# Mutational analysis of a minibinder against ribosomal protein uL22

The starting design is a 67-residue minibinder that lays its second and third helices across a mostly helical face of the target, large ribosomal subunit protein uL22.

Target sequence: MENKTAKAYLRYVRISPRKVQIVCDLIRGKDAGTAMAILMQTHKSASEPLQKLLKSAVANAENNFGMDPSKLVVSEVFATPGPILKRMMPRAQGRAYRINKRTSHVTLAVTEKA

Starting design: DERFWRNLERILKSMEDGFEGEFIFRILRRMSKEEAKEELRTILEIFERSGKFSKRDINDLKELLEQ

Predicted starting complex, target first:
Amino acid sequence: MENKTAKAYLRYVRISPRKVQIVCDLIRGKDAGTAMAILMQTHKSASEPLQKLLKSAVANAENNFGMDPSKLVVSEVFATPGPILKRMMPRAQGRAYRINKRTSHVTLAVTEKA
Amino acid sequence: DERFWRNLERILKSMEDGFEGEFIFRILRRMSKEEAKEELRTILEIFERSGKFSKRDINDLKELLEQ
Repeated sequence: MENKTAKAYLRYVRISPRKVQIVCDLIRGKDAGTAMAILMQTHKSASEPLQKLLKSAVANAENNFGMDPSKLVVSEVFATPGPILKRMMPRAQGRAYRINKRTSHVTLAVTEKA
Repeated sequence: DERFWRNLERILKSMEDGFEGEFIFRILRRMSKEEAKEELRTILEIFERSGKFSKRDINDLKELLEQ
């Protein structure tokens, strides 16, 4: 029997892909409970979005596919570049300057282990 | 066994604001007591190394593992 997989997505996260990927690397391959524990103790900006994403993926697995949450592992988790947000910041004398804000699209998949 | 699960739920839910202890408890509750204790040992090491969580909560979890 093939392994069952459920995914969740978070788009337009206002955190750079590199910063998100550092936290993704911490939880890749971990059981869902262990992954949550890691995220809870991680003081990084990407920690809270990934907590929410993990909860969503596990809920999708349970509600949509009938998977057992206790058998789920984080099989995939990664960030890809989203749009760069270009803002104009006011300066003295009325001139503005541009600030580029990177965003991320984040995917997390959980797979039911045998 | 019922006392084990009730105490585990209480401790996990009471840890730090924004803590997803209920999520962890729901996962562990689906396991046998022995399986849950093995997973909890791993989780406890993670919590203890961080230094983020109170020593009281850590010690309560350690005591629970001996039951």

On binder helix 2, Phe23, Ile24 and Ile27 cover a nonpolar patch that includes the target's Ala32, Met36, Leu54 and Val58, flanked by salt bridges. Helix 3 and the following loop run along the target from Asp31 to His43. All structures and effects here are computed, with interfaces scored by a structure prediction model and none tested experimentally. Each mutant is made from, and compared with, the best design so far, called the template.

## 1. Serine in place of Ile46

The binder's Ile46, on helix 3, rests against the target's Ala37, Ile38 and Gln41. Serine here is predicted to be very harmful. The mutant cannot be placed reliably on the target, possibly because a small polar side chain leaves this largely nonpolar patch uncovered.

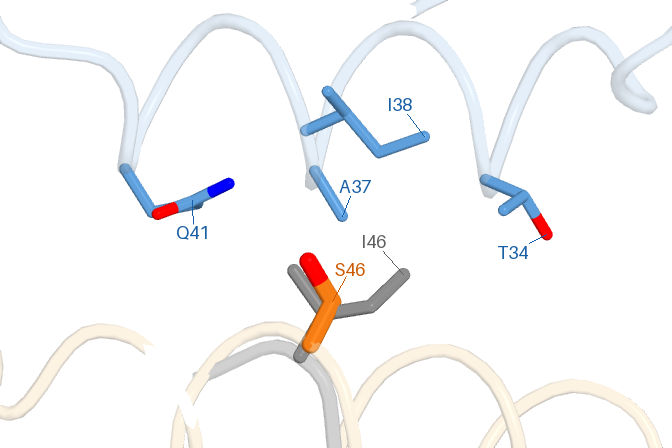
Serine (orange, new) in place of binder Ile46 (gray, old), with target Thr34, Ala37, Ile38 and Gln41 in blue. Only one of the repeated predictions is pictured each time, with dashes for its possible hydrogen bonds; only those that persist from model to model count as bonds in the text.

## 2. Arginine in place of Glu20

Glu20, on binder helix 2, lies against the target's Met36 and Met40 and forms a salt bridge with its Lys55. The arginine mutant is inferior by the score. Arginine keeps the methionine contacts and hydrogen-bonds to target Gln51, but no longer meets Lys55, whose positive charge probably repels it.

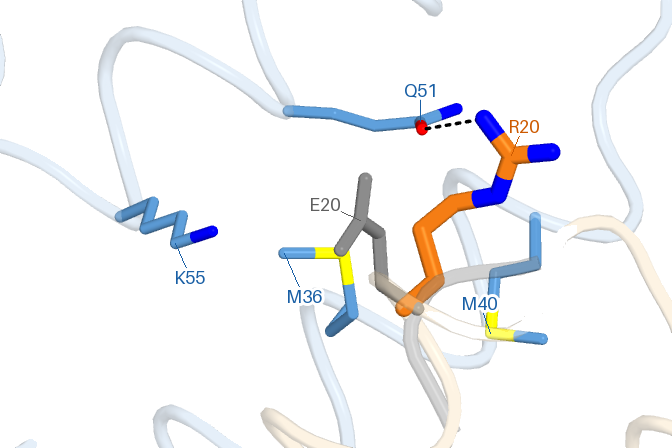
Arginine in place of binder Glu20, with target Met36, Met40, Gln51 and Lys55.

## 3. Alanine in place of Arg30

Arg30, also on binder helix 2, forms salt bridges with the target's Glu62 and Asp68. Shortening it to alanine is predicted to be harmless but brings no gain, so the template stands. Alanine only grazes target Asp68 and Ser70. The lost bridges may be worth little, as is common where water competes for charged groups.

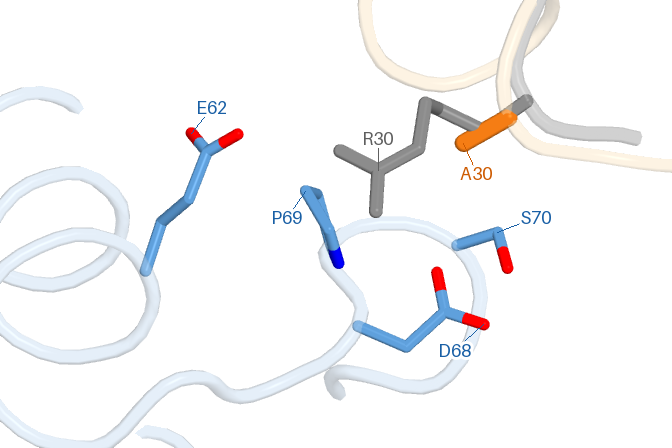
Alanine in place of binder Arg30, with target Glu62, Asp68, Pro69 and Ser70.

## 4. Glutamine in place of Ile27 and leucine in place of Ser50

The binder's Ile27, on helix 2, contacts target Ala32, Pro69 and Ser70, while its Ser50, on helix 3, meets target Gln41. This mutant is far inferior by the score and has no dependable predicted placement. A polar amide may suit the Ile27 site poorly, but the two mutations cannot be judged separately.

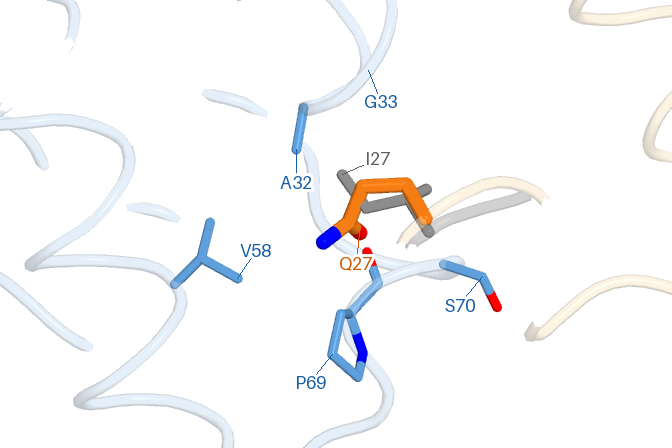
Glutamine in place of binder Ile27, overlaid on the template's pose, with target Ala32, Gly33, Val58, Pro69 and Ser70.

## 5. Asparagine in place of Glu20 and threonine in place of Arg26

Both residues form salt bridges from binder helix 2, Glu20 with target Lys55 and Arg26 with target Glu62. Together the mutations are predicted to be helpful, and the mutant becomes the template.

Asn20 stays against the target's Met36 and Met40 and hydrogen-bonds to its Gln51 and Lys55, whereas Thr26 makes no consistent contact. Elsewhere, binder Asp17 reaches target Met40 and binder Arg30 reaches target Pro69. A neutral amide may satisfy both polar partners without the repulsion suspected for arginine, although neither mutation can be credited alone.

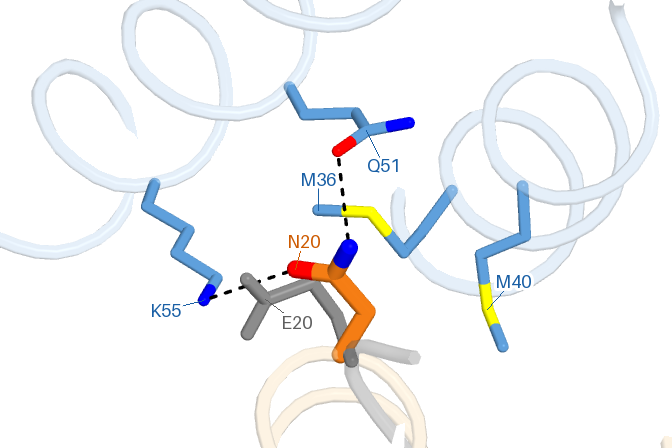
Asparagine in place of binder Glu20, with target Met36, Met40, Gln51 and Lys55.

## 6. Leucine in place of Gly21

Gly21, on binder helix 2, only brushes the target's Met40. With leucine there, the design is inferior by the score. Leucine does settle against Met40, but binder Phe53 loses that same contact, and binder Arg30 loses its bridge to target Asp68. The added bulk seems to displace existing packing.

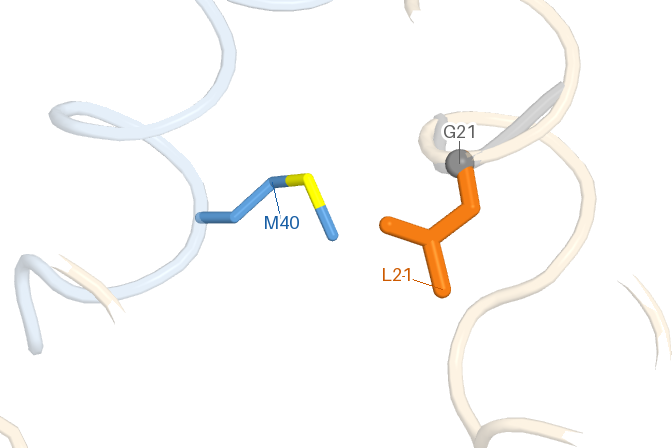
Leucine in place of binder Gly21, with target Met40.

## 7. Arginine in place of Ile46

In the template, binder Ile46 still covers the target's Ala37, Ile38 and Gln41. The predicted effect of arginine is very harmful. It lies along target Thr34 and Ile38, leaving Ala37 and Gln41, and the bridge from binder Arg30 to target Asp68 disappears. A long, charged side chain is probably a poor substitute for compact hydrophobic bulk.

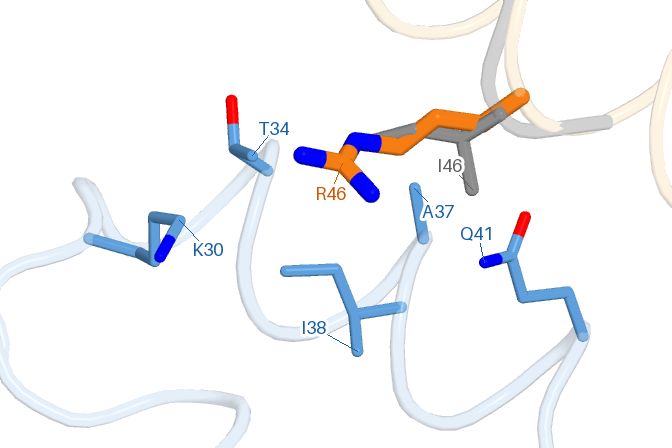
Arginine in place of binder Ile46, with target Lys30, Thr34, Ala37, Ile38 and Gln41.

## 8. Tyrosine in place of Phe47

The ring of Phe47, on binder helix 3, sits on the target's Ala37 and Met40. Adding a hydroxyl yields a mutant far inferior by the score. Tyrosine keeps Ala37 but not Met40, and the binder's Asp17, Ile27 and Arg30 also lose contacts. The hydroxyl may be hard to bury in this nonpolar site, shifting the binder as a whole.

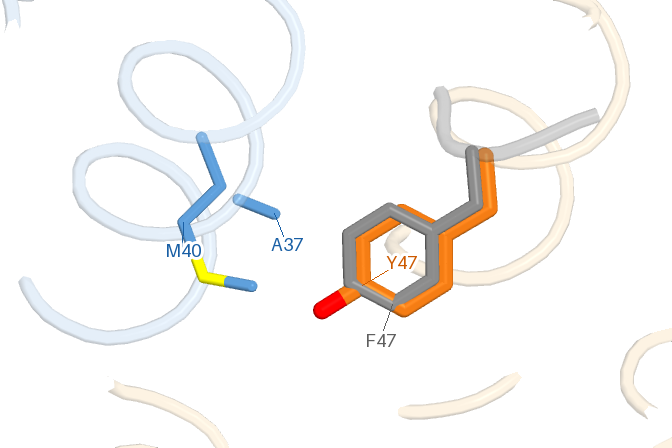
Tyrosine in place of binder Phe47, with target Ala37 and Met40.

## 9. Serine in place of Ile46, on the current template

This mutation again removes the isoleucine facing target Ala37, Ile38 and Gln41, now in a binder carrying Asn20 and Thr26. It is predicted to be very harmful here too. Serine holds only Ala37, and a new contact between binder Thr42 and target Thr34 does not compensate. Like the arginine result, this suggests that the site needs a sizeable nonpolar side chain.

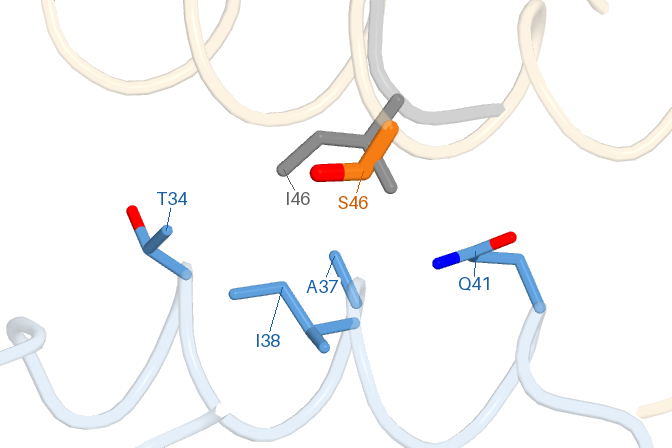
Serine in place of binder Ile46, with target Thr34, Ala37, Ile38 and Gln41.

## 10. Tyrosine in place of Phe53

Phe53, in the loop after binder helix 3, leans on the target's Met40 and Gln41. The tyrosine mutant is superior by the score and is carried forward as the template. Tyr53 only skims those residues. Binder Glu39 now lies against target Asp31, while binder Asp17 leaves Met40. These contacts do not explain the gain.

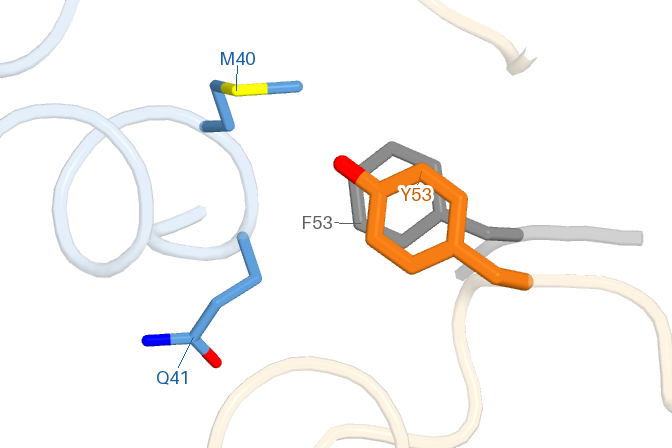
Tyrosine in place of binder Phe53, with target Met40 and Gln41.

## 11. Tryptophan in place of Phe23

Phe23, on binder helix 2, nestles among the target's Met36, Leu54, Lys55 and Val58. Tryptophan is predicted to be helpful and joins the template. It retains all these contacts and extends to target Ala32, so the larger ring probably fills the hydrophobic patch more completely.

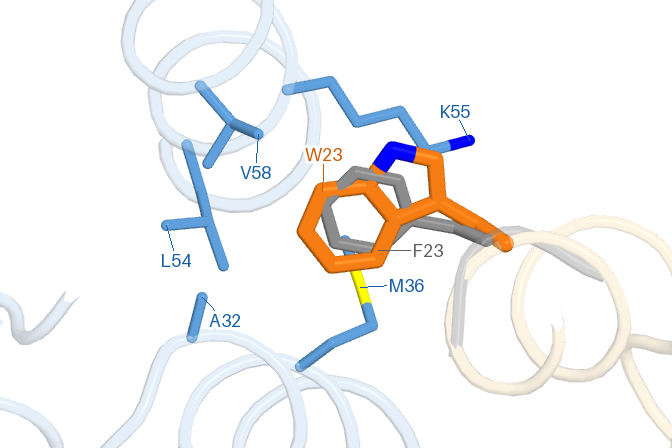
Tryptophan in place of binder Phe23, with target Ala32, Met36, Leu54, Lys55 and Val58.

## 12. Leucine in place of Phe47 and phenylalanine in place of Ser50

On binder helix 3, Phe47 contacts target Ala37 and Met40, and Ser50, a turn further along, contacts target Gln41. By the score, the double mutant is far inferior. No trustworthy arrangement of the complex emerges. Lost aromatic packing at position 47, crowding at position 50, or both could be responsible.

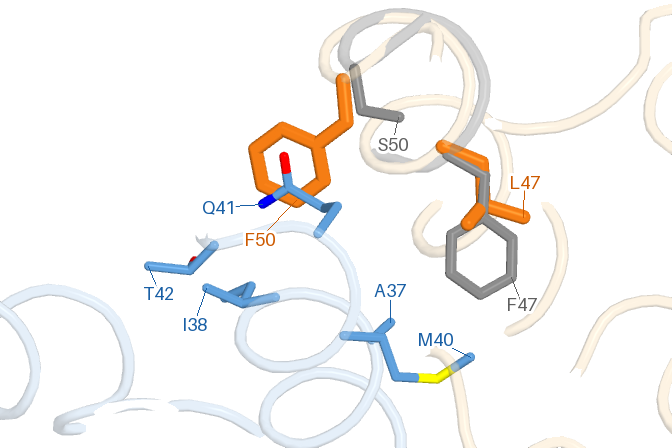
Leucine in place of binder Phe47 and phenylalanine in place of Ser50, overlaid on the template's pose, with target Ala37, Ile38, Met40, Gln41 and Thr42.

## 13. Methionine in place of Phe47 and glutamate in place of Ser50

The same binder positions change, with a flexible chain replacing the ring over target Ala37 and Met40, and an acid replacing the serine beside target Gln41. The pair is predicted to be very harmful. Glu50 keeps the Gln41 contact, but Met47 loses Ala37 and scarcely reaches Met40. This points to the missing ring, though a cost from the new charge cannot be excluded.

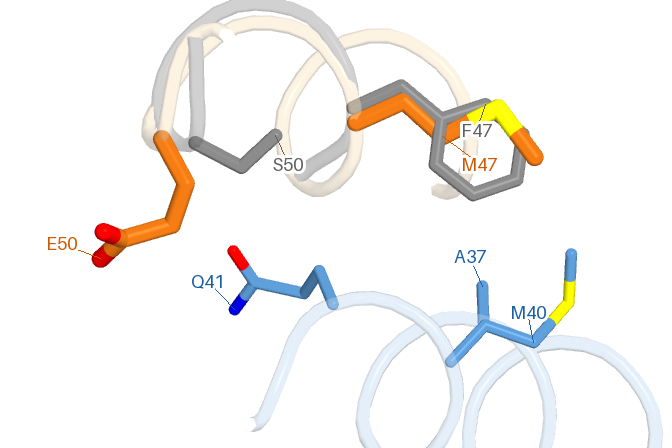
Methionine in place of binder Phe47 and glutamate in place of Ser50, with target Ala37, Met40 and Gln41.

## 14. Tryptophan in place of Glu16 and arginine in place of Glu39

Glu16, in a binder loop, makes only marginal contact with target Met40. Glu39, on binder helix 3, hydrogen-bonds to the side chain and backbone of target Thr34, beside the like-charged target Asp31. The mutant proves far inferior by the score.

Trp16 rests on Met40, and Arg39 forms a salt bridge with Asp31. However, the Thr34 hydrogen bonds are gone, and the arginine lies near the positive charge of target Lys113. These costs may outweigh the new contacts, although the tryptophan's share is unknown.

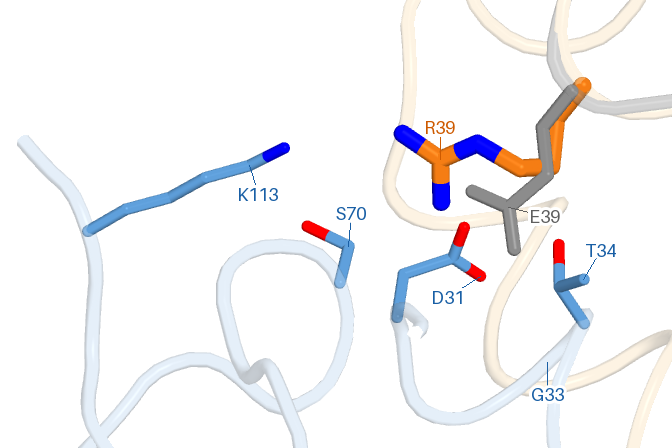
Arginine in place of binder Glu39, with target Asp31, Gly33, Thr34, Ser70 and Lys113.

## 15. Phenylalanine in place of Glu39

Here binder Glu39, the partner of target Thr34 and neighbour of target Asp31, changes alone. Phenylalanine is predicted to be very harmful. Its ring lies on target Asp31 and Gly33 without bonding to Thr34, and binder Lys52 loses contact with target Gln41. Both replacements of Glu39 remove the like-charge pairing with Asp31, which suggests that the Thr34 hydrogen bonds matter more than that repulsion.

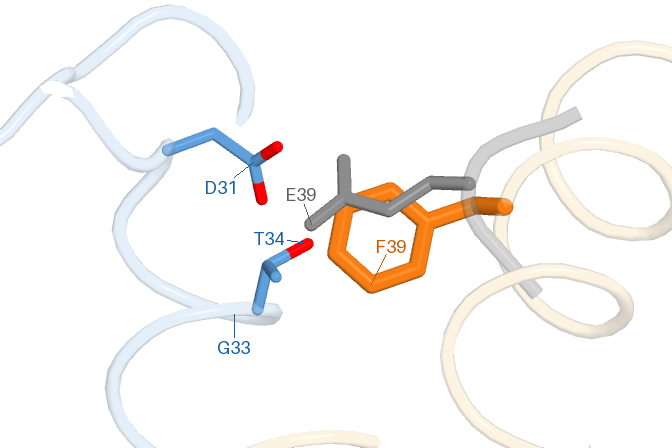
Phenylalanine in place of binder Glu39, with target Asp31, Gly33 and Thr34.

## 16. Methionine in place of Ile27

Ile27, on binder helix 2, fits against the target's Ala32, Pro69 and Ser70. The methionine mutant is inferior by the score and is not retained. Methionine keeps Pro69 and reaches target Val58, but gives up Ala32 and Ser70. The branched shape of isoleucine probably matches this site better than a longer, flexible chain.

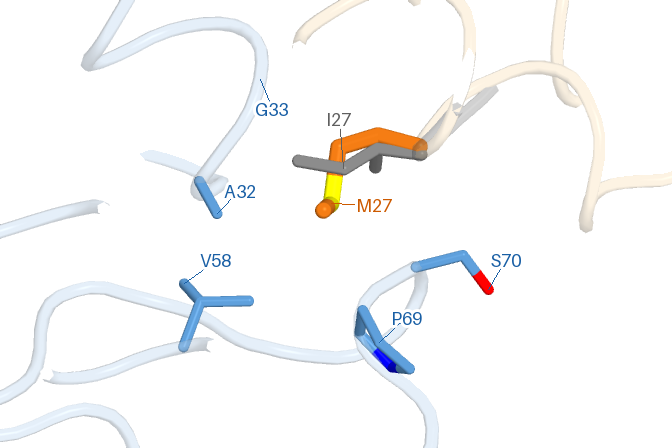
Methionine in place of binder Ile27, with target Ala32, Gly33, Val58, Pro69 and Ser70.

## The resulting design and what the target favors

The best design is mutant 11, which is far superior to the start by the score and has a confidently predicted interface. It carries asparagine in place of Glu20, tryptophan in place of Phe23, threonine in place of Arg26 and tyrosine in place of Phe53.

Final design: DERFWRNLERILKSMEDGFNGEWIFTILRRMSKEEAKEELRTILEIFERSGKYSKRDINDLKELLEQ

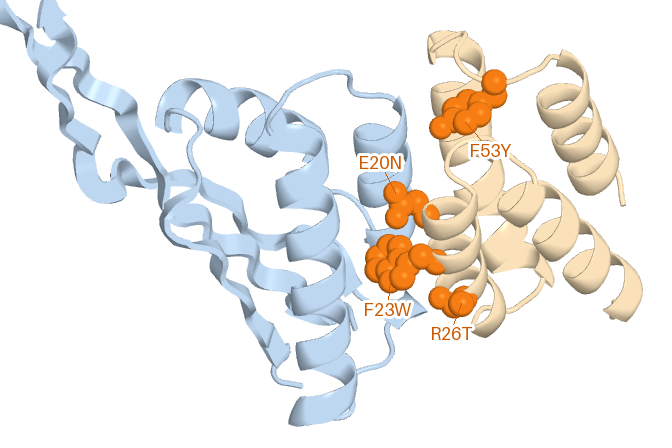
The final complex, with the target in pale blue, the binder in pale orange and side chains that differ from the start as orange spheres.

The predictions favor a closely fitted hydrophobic centre. On binder helix 2, that means a large aromatic at position 23, with tryptophan preferred over phenylalanine, and a branched isoleucine at 27. On helix 3, it means isoleucine at 46 against target Ile38 and Gln41, and phenylalanine at 47 over target Ala37 and Met40.

Around this centre, the predictions appear to favor hydrogen bonds over salt bridges. Binder Glu39 should keep its bonds to target Thr34, and Asn20, tested only alongside Thr26, engages target Gln51 and Lys55, whereas the bridges from binder Arg30 seem dispensable in the starting design. Tyrosine is preferred at binder position 53, for reasons that remain unclear.

The binder mutations that the predictions discourage are serine or arginine at 46, tyrosine at 47, phenylalanine at 39, arginine at 20, leucine at 21 and methionine at 27. Nonaromatic residues at 47, glutamine at 27, arginine at 39, tryptophan at 16 and larger residues at 50 are also suspect, though each appears only in a double mutant.